The site on this endonuclease posed a problem of mixed chemistry. Exposed leucines and prolines lay among acidic and basic side chains and stretches of open backbone, so an antibody Fv had to cover greasy patches without stranding the polar groups between them.

Target sequence: MIHPKLEIVPTDSCIEWTGAHHKNGYGVISLNRKVAHELGVSRVQFVHRASYMQHKGPIPSGLVVRHTCDNKRCYNPEHLLLGTQKDNADDAVERGLSKRN

Starting Fv: VH: QVQLVESGGGVVQPGRSLRLSCAASGFTFRRYSMHWVRQAPGKGLEWVAVIYDRSGITYYADSVKGRFTISRDNSKNTLYLQMNSLRAEDTAVYYCARQGIGLFGEPLGMNIWGQGTMVTVSS VL: DIQMTQSPSTLSASVGDRVTITCRASQSVYIWFAWYQQKPGKAPKLLIYKASNLQSGVPLRFSGSGSGTEFTLTISSLQPDDFATYYCQQYQNGYTFGQGTKVEIK

Modelled complex:
Amino acid sequence: MIHPKLEIVPTDSCIEWTGAHHKNGYGVISLNRKVAHELGVSRVQFVHRASYMQHKGPIPSGLVVRHTCDNKRCYNPEHLLLGTQKDNADDAVERGLSKRN
Amino acid sequence: QVQLVESGGGVVQPGRSLRLSCAASGFTFRRYSMHWVRQAPGKGLEWVAVIYDRSGITYYADSVKGRFTISRDNSKNTLYLQMNSLRAEDTAVYYCARQGIGLFGEPLGMNIWGQGTMVTVSS
Amino acid sequence: DIQMTQSPSTLSASVGDRVTITCRASQSVYIWFAWYQQKPGKAPKLLIYKASNLQSGVPLRFSGSGSGTEFTLTISSLQPDDFATYYCQQYQNGYTFGQGTKVEIK
């Protein structure tokens, strides 16, 4: 378990993040320091990436997590899939979050 | 009952191409990430490539990037490996393998393997 | 690129012995780690997934431990059926195997 706020009951509907948001509209979450260290990531993460890591598995280098529902605040793992780095703005923001730790 | 069967191996000259197939049965093929793993004679296992479930995203070992292409046809329950620009060091038994899925959708190890097909690259 | 270093390369043991094989990752792989058994002329068989979870049908004498960079496979009481080569694998980033440990029964 990566974060208790990411626990979910299975559903086909979007699950909306109600916490902090980045300027680009994506939800952000702070991980426990110990968890972030064990994962080799920064403490501040996009919620959809953290949800993917908790429920679906690791995110290989060079890949990103994208929504199938087009809802930036959704963290339902059934609405998340791995994708390529086609959006340079989102990719640059993700790198910035990783570098802060 | 759950089965993977590789085919398409053979002897080819360096620089040539070969296409491997892996026929899946006994499970819902499209729901699983699928892999190719190879083993040179007398050597250890080497992961080659994955094609992820649902997304269809592919990921490759550095040793085969740009030369090999993993693909799947979910309507035929078949995984493929297109191997171009073959080299002597590609000589190996090639296995297809299914990534296990945990109760919460998380990846497990490779829990189903085929018996392998031999590829020999020599002049 | 994550390197997986297995030790020992070859191990000789008697039936009934406790056998320990170790695997070190060059960087953290968290729990995304597996152990496989392979007998000559056969495909590999999954033993352990997520570092410590026993695959269905694998005997209880097998156990896995570790997280991050250090992992251990233990066979509590070696049996004749356990003569095989054992491979570790990380699946955090890529799917790198260790070089293998051949277990020979004296």

Numbering runs sequentially along each chain. Binder residues are marked VH or VL, and unmarked residues belong to the target. The structures and binding effects described here, however plausible, were all computed and never measured.

At the start, CDR-H2 lay against Leu81 and Leu82 and formed a salt bridge with Glu78. CDR-H3 and VL Trp32 covered Gly57 and Pro58, while other VL residues reached Glu38, Leu39 and Ser61. Each round was compared with the template, the best design up to that point.

## Round 1: VL Y30L

VL Tyr30, in CDR-L1, packed against the helical residues Glu38 and Leu39. Its replacement by leucine was predicted to weaken binding, and the starting design remained the template. No reliable pose emerged, so the loss of aromatic surface was only a tentative explanation.

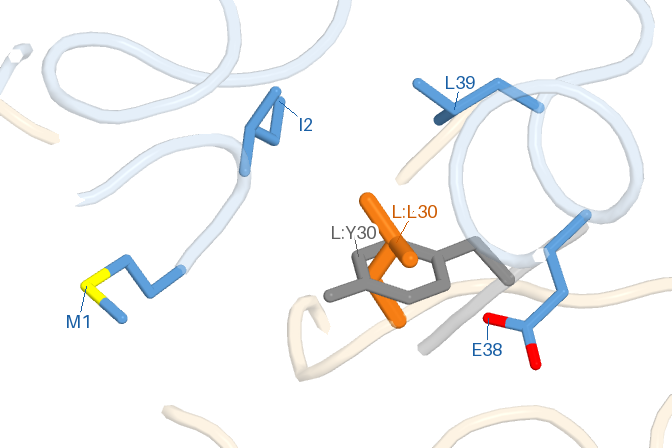
VL Y30L near Glu38 and Leu39, with the old side chain gray, the new one orange and target residues blue. Only one of the repeated predictions is pictured each time, with dashes for its possible hydrogen bonds; only those that persist from model to model count as bonds in the text.

## Round 2: VH I101K/E106P

In CDR-H3, VH Ile101 had no stable contact, and VH Glu106 grazed His55 and Lys56. The pair was predicted to be advantageous and entered the template. Neither new side chain engaged the target firmly, but VH Phe104 gained packing on Pro77 and Glu78, while VL Asn93 lost Pro60. Proline restricts the backbone and may have reshaped the loop, although the two effects could not be separated.

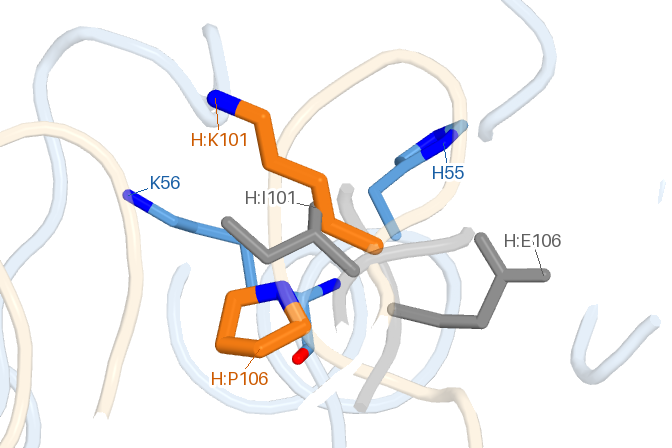
VH I101K/E106P beside His55 and Lys56.

## Round 3: VH L103I

VH Leu103 rested on Pro10. Isoleucine was predicted to be tolerated, with no real gain, and was not kept. It left Pro10 and only brushed Glu78, suggesting that the Pro10 contact was worth little in this pose.

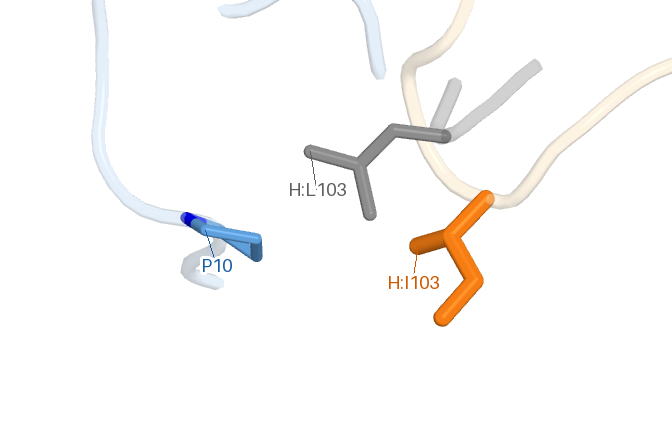
VH L103I near Pro10.

## Round 4: VH Y59L

VH Tyr59, in CDR-H2, packed on Pro60. Leucine was predicted to strengthen binding and was carried forward. It kept the same partner, so the contacts did not explain the gain; a smaller aliphatic group may simply have fitted the proline ring more comfortably.

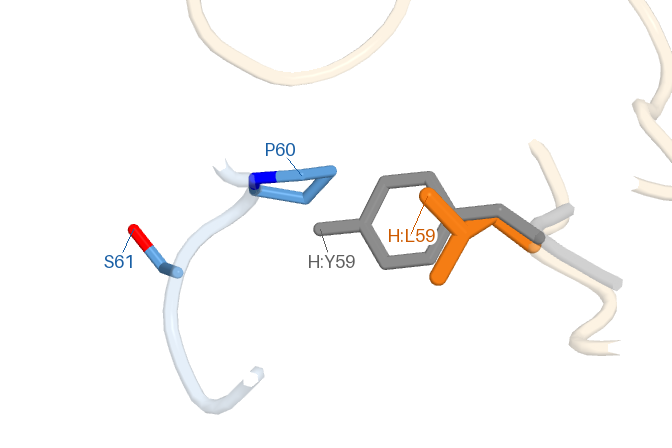
VH Y59L beside Pro60 and Ser61.

## Round 5: VH L103I with VL Y30L

VH Leu103 still touched Pro10, and VL Tyr30 now covered Ile2, Glu38 and Leu39. Together, the replacements were predicted to be severely damaging, and both were discarded. VH Ile103 found no lasting partner, VL Leu30 held only Leu39, and VL Ser28 lost its hydrogen bond to the Glu38 backbone. Two separate patches had apparently loosened at once.

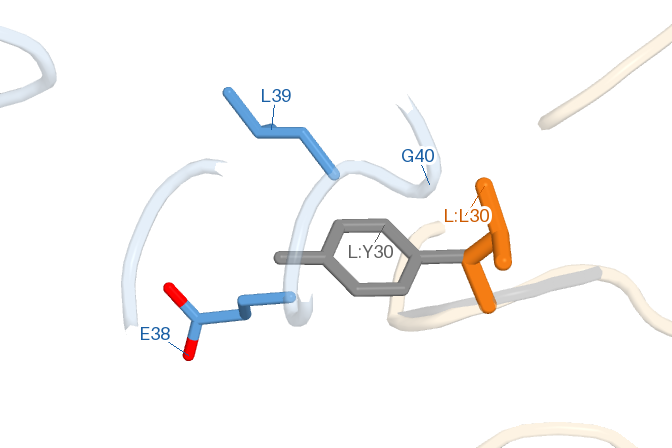
VL Y30L near Glu38, Leu39 and Gly40, with the old binder laid onto the new pose.

## Round 6: VL Y30L

This round changed only VL Tyr30, which lay against Ile2, Glu38 and Leu39. Predicted binding weakened, and the template stood. Leucine kept Glu38 and Leu39 but missed Ile2, and the VL Ser28 hydrogen bond disappeared again. A new salt bridge from VH Arg31 to Glu78 did not compensate. In this setting the ring's longer reach seemed useful.

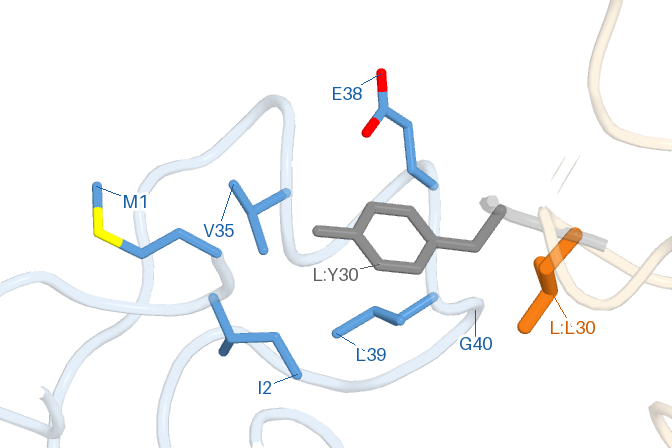
VL Y30L among Ile2, Glu38, Leu39 and Gly40.

## Round 7: VH L103I/G109I with VL Y30L/N93E

VH Leu103 touched Pro10, and VH Gly109 had no steady partner. VL Tyr30 covered Ile2, Glu38 and Leu39, while VL Asn93 hydrogen-bonded to the backbone and side chain of Ser61. The combination was predicted to be advantageous and became the template.

The pose shifted. VH Ile103 settled against Ile8, His55, Pro77 and Glu78, and VL Leu30 against Leu39 and Gly40. VL Glu93 preserved the Ser61 bonds, although VL Ser28 lost its bond to Glu38. Salt bridges formed from VH Arg31 to Asp12 and Glu78, and from VH Asp53 to Lys56. Only VH G109I and VL N93E distinguished this design from round 5, so one or both probably enabled the new fit. VH Ile109 made no stable contact, so any part it played was presumably indirect.

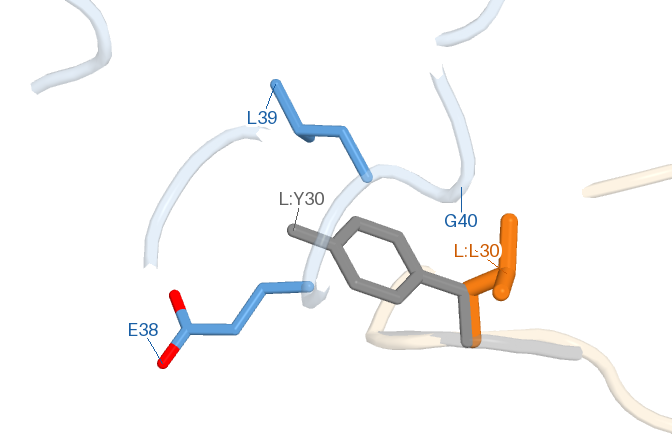
VL Y30L beside Glu38, Leu39 and Gly40, with the old binder laid onto the new pose.

## Round 8: VH D53G

VH Asp53 formed the salt bridge with Lys56. Glycine was predicted to weaken binding sharply and was rejected. That bridge vanished, along with the VH Arg31 bridges and a hydrogen bond from VH Gln99 to the Lys56 backbone. The carboxylate probably anchored a wider polar network, though glycine may also have made CDR-H2 too flexible.

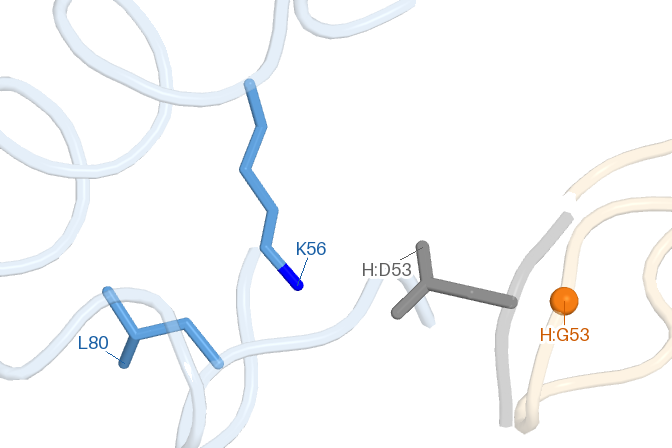
VH D53G near Lys56 and Leu80.

## Round 9: VH S55N/G100E with VL W32L/Q92A

VL Trp32 packed on Leu39 and Pro58. The other contacts were faint: VH Ser55 with Leu81 and Leu82, VH Gly100 with Lys56, and VL Gln92 with Pro58. The set was predicted to be highly damaging and was dropped.

VH Asn55 gained a hydrogen bond to the Leu82 backbone, but VH Glu100 and VL Ala92 held nothing, and VL Leu32 scarcely reached Pro58. Packing by VL Ile31, VL Tyr91 and VH Leu108 also diminished. Losing the broad indole that spanned two hydrophobic residues was a plausible cause, though it was not tested alone.

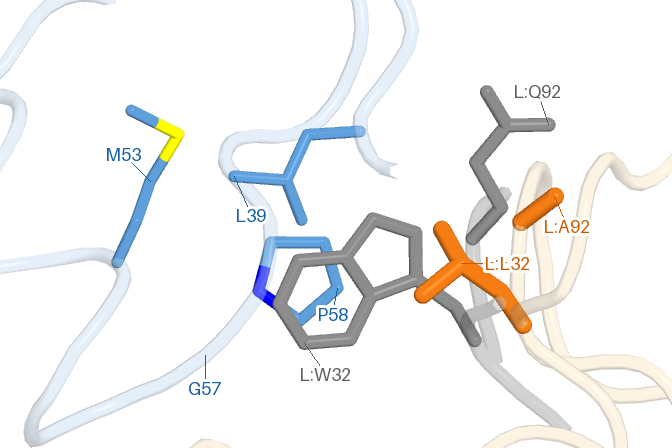
VL W32L/Q92A near Leu39, Met53, Gly57 and Pro58.

## Round 10: VH G100N/I103V/F104P with VL I31D

VH Gly100 skimmed Lys56, VH Ile103 contacted Ile8, His55, Pro77 and Glu78, and VH Phe104 lay on Glu78. VL Ile31 packed against Glu38 and Leu39. Weaker binding was predicted, leaving the template unchanged.

VH Val103 touched Pro10, His55 and Pro77, VH Pro104 just reached Pro10, and VH Asn100 and VL Asp31 had no steady partners. The backbone hydrogen bond between VH Gly102 and His55 broke. A distorted CDR-H3 could have been responsible, as could an acid placed beside Glu38 and the nonpolar Leu39.

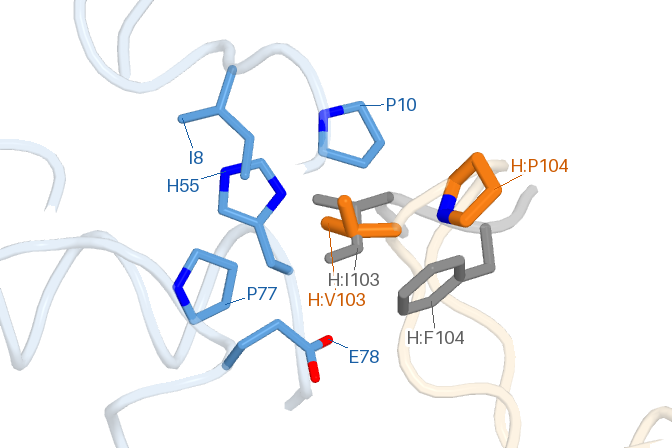
VH I103V/F104P among Ile8, Pro10, His55, Pro77 and Glu78.

## Round 11: VH Y52H

VH Tyr52 packed against Leu82. Histidine was predicted to be damaging and was not adopted. It still touched Leu82, but VH Leu59 lost Pro60. The smaller, more polar ring may have supported this hydrophobic cluster less well.

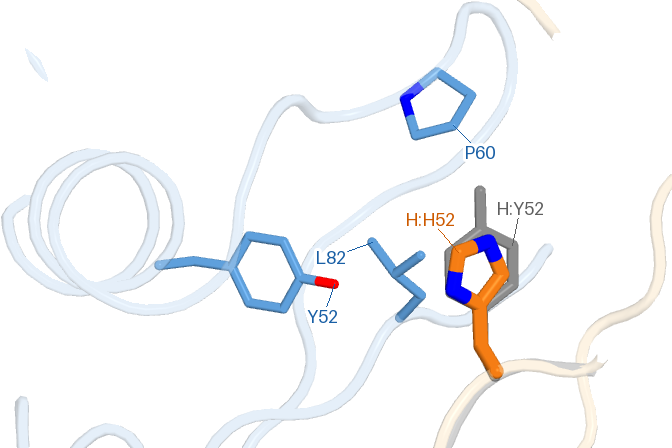
VH Y52H near the target's Tyr52, Pro60 and Leu82.

## Round 12: VH Y52F with VL E93H

VH Tyr52 rested on Leu82, and VL Glu93 hydrogen-bonded to Ser61. The prediction was for weaker binding, so neither replacement was kept. Phenylalanine packed on both Pro60 and Leu82, whereas histidine lost hold of Ser61. The missing hydrogen bonds were the likelier cause, but a role for the tyrosine hydroxyl could not be excluded.

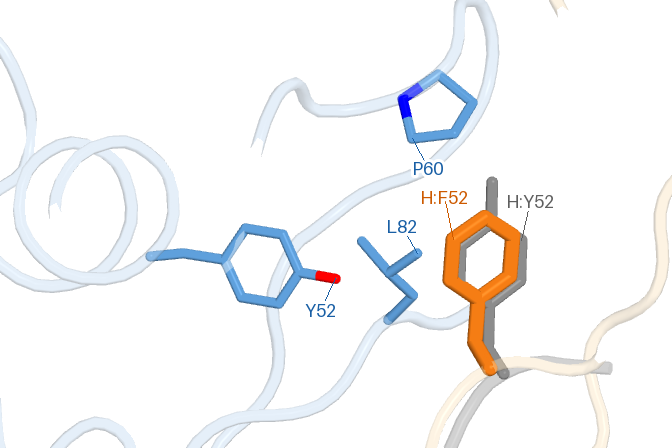
VH Y52F near the target's Tyr52, Pro60 and Leu82.

## Round 13: VH P106L

By now VH Pro106 had no stable contact with the target. Leucine was predicted to strengthen binding and joined the template. It made no steady contact either, leaving the gain unexplained by the interface. Freeing the backbone might have suited CDR-H3 in the shifted pose.

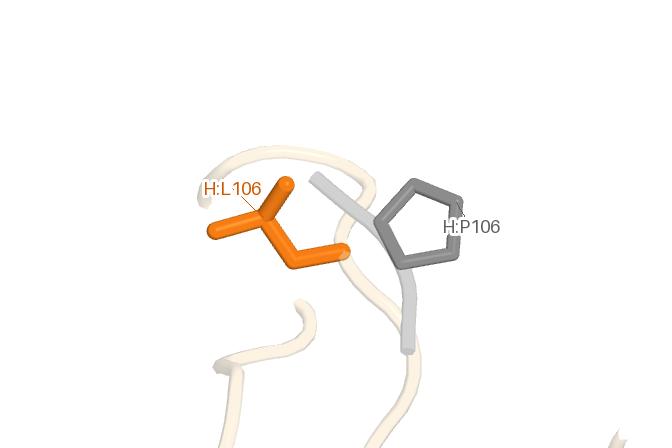
VH P106L, with no target residue close enough to be drawn.

## Round 14: VL L30Y

VL Leu30 lay against Leu39 and Gly40. Restoring tyrosine was predicted to be neutral, and leucine stayed. The ring covered the same residues, while VH Arg54 took over Leu81 from VH Ser55. Tyrosine's earlier advantage seemed to belong to the earlier pose, in which it could reach Ile2.

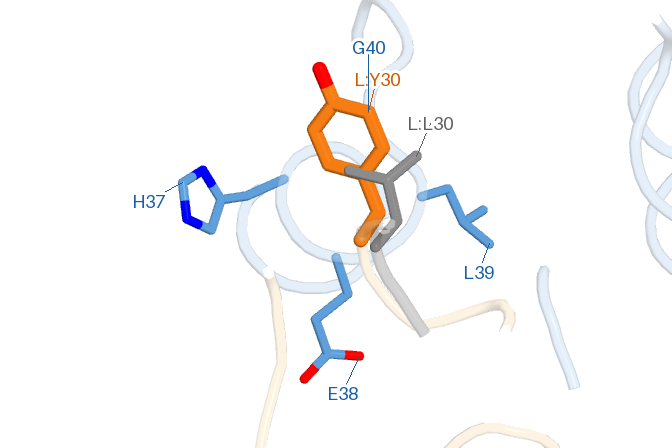
VL L30Y beside His37, Glu38, Leu39 and Gly40.

## Round 15: VH K101L with VL E93D

VH Lys101 now formed a salt bridge with Glu78, and VL Glu93 bonded to the backbone and side chain of Ser61. Both replacements together were predicted to be tolerated, without displacing the template. VH Leu101 packed on Lys56, and the shorter VL Asp93 kept only the side-chain bond. VH Arg31 lost Asp12, but VH Arg54 paired with Glu78, perhaps standing in for the lysine.

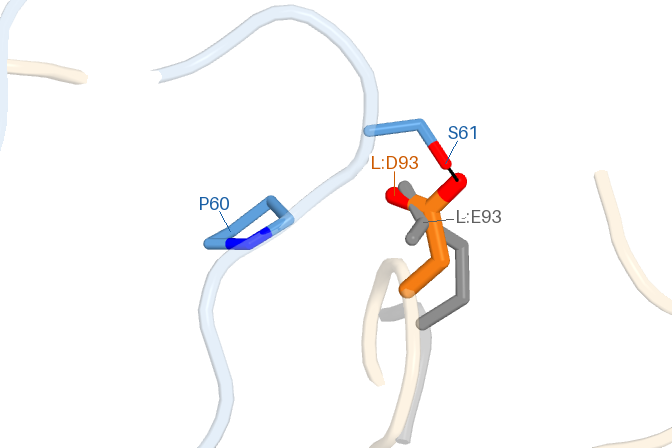
VL E93D beside Pro60 and Ser61.

## Round 16: VH L108F with VL L30F

VH Leu108 packed along His55, Lys56 and Gly57, and VL Leu30 on Leu39 and Gly40. Introducing both rings was predicted to be damaging, and they were set aside. VH Phe108 exchanged His55 for the target's Tyr52, and VL Phe30 exchanged Gly40 for Glu38. Salt bridges from VH Asp53 to Lys56 and VH Arg31 to Asp12 were lost. Since this template had accepted tyrosine at VL 30, crowding near Lys56 by VH Phe108 was the stronger suspect.

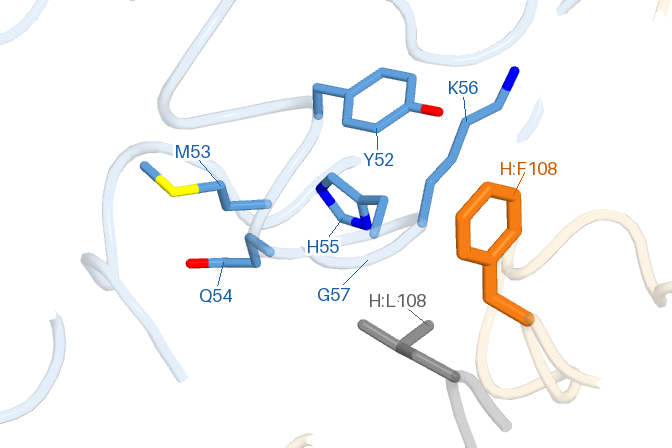
VH L108F beside the target's Tyr52, His55, Lys56 and Gly57.

## Round 17: VL L30H

The replacement again fell on VL Leu30, next to Leu39 and Gly40. Predicted binding was essentially unchanged, and the template was retained. Histidine kept both contacts and added Glu38, suggesting that this position now accepted quite varied chemistry.

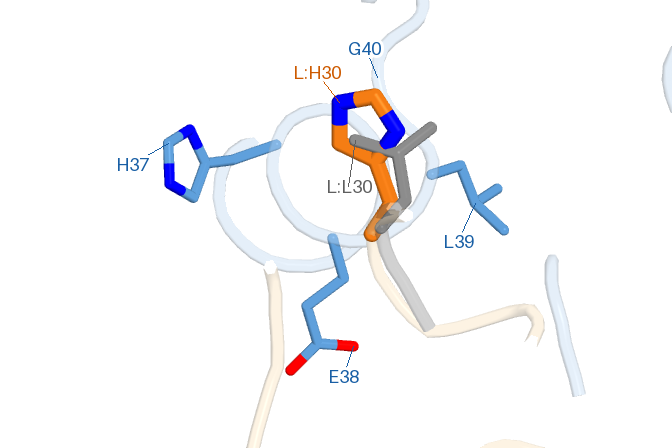
VL L30H beside His37, Glu38, Leu39 and Gly40.

## Round 18: VH S55W with VL I31H

VH Ser55 touched Leu81, and VL Ile31 packed on Glu38 and Leu39. The pair was predicted to weaken binding greatly and was rejected. Tryptophan spread across Arg66, Leu81, Leu82 and Gly83, but the pose shifted, VL His31 had no stable contact, and the salt bridges of VH Arg31 and VH Asp53 broke. Either replacement might have unseated the Fv; the added packing apparently could not repay those losses.

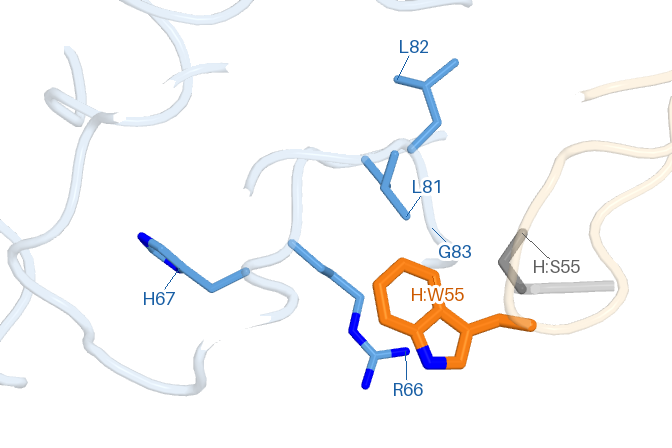
VH S55W near Arg66, Leu81, Leu82 and Gly83, with the old binder laid onto the new pose.

## What the predictions favored

The best design was the template from round 13, carrying VH Y59L/I101K/L103I/E106L/G109I and VL Y30L/N93E. It was predicted to bind far better than the start, with a confidently modelled interface.

Final Fv: VH: QVQLVESGGGVVQPGRSLRLSCAASGFTFRRYSMHWVRQAPGKGLEWVAVIYDRSGITLYADSVKGRFTISRDNSKNTLYLQMNSLRAEDTAVYYCARQGKGIFGLPLIMNIWGQGTMVTVSS VL: DIQMTQSPSTLSASVGDRVTITCRASQSVLIWFAWYQQKPGKAPKLLIYKASNLQSGVPLRFSGSGSGTEFTLTISSLQPDDFATYYCQQYQEGYTFGQGTKVEIK

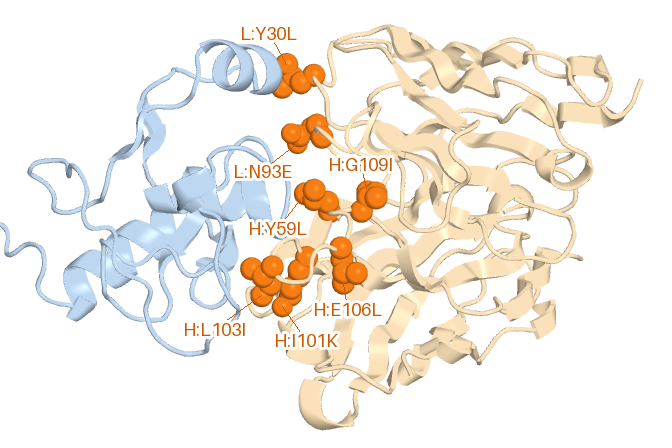
The final complex, with the target pale blue, the binder pale orange and side chains that differ from the start as orange spheres.

The predictions favored a polar network flanked by fitted hydrophobic contacts. The clearest requirement was VH Asp53 opposite Lys56, accompanied by basic residues facing Asp12 and Glu78, notably VH Arg31. CDR-H3 worked with VH Gly102 bonded to the His55 backbone, VH Ile103 against Ile8 and Pro77, and VH Leu108 along His55 to Gly57. Leucine was preferred to proline at VH 106, despite its lack of contact.

Around Pro60 and Leu82, tyrosine at VH 52 and leucine at VH 59 were favored. The Leu39 and Pro58 patch appeared to want nonpolar cover from VL Ile31 and VL Trp32, and Ser61 a hydrogen-bonding partner such as glutamate or aspartate at VL 93, though that evidence came from combined replacements. VL 30 accepted leucine, tyrosine or histidine in the final pose.

The predictions argued against removing the acid at VH 53 or putting histidine at VH 52. More tentatively, they disfavored polar residues at VL 31, a smaller side chain at VL 32, and bulky rings at VH 55 or VH 108, where added bulk coincided with broken salt bridges.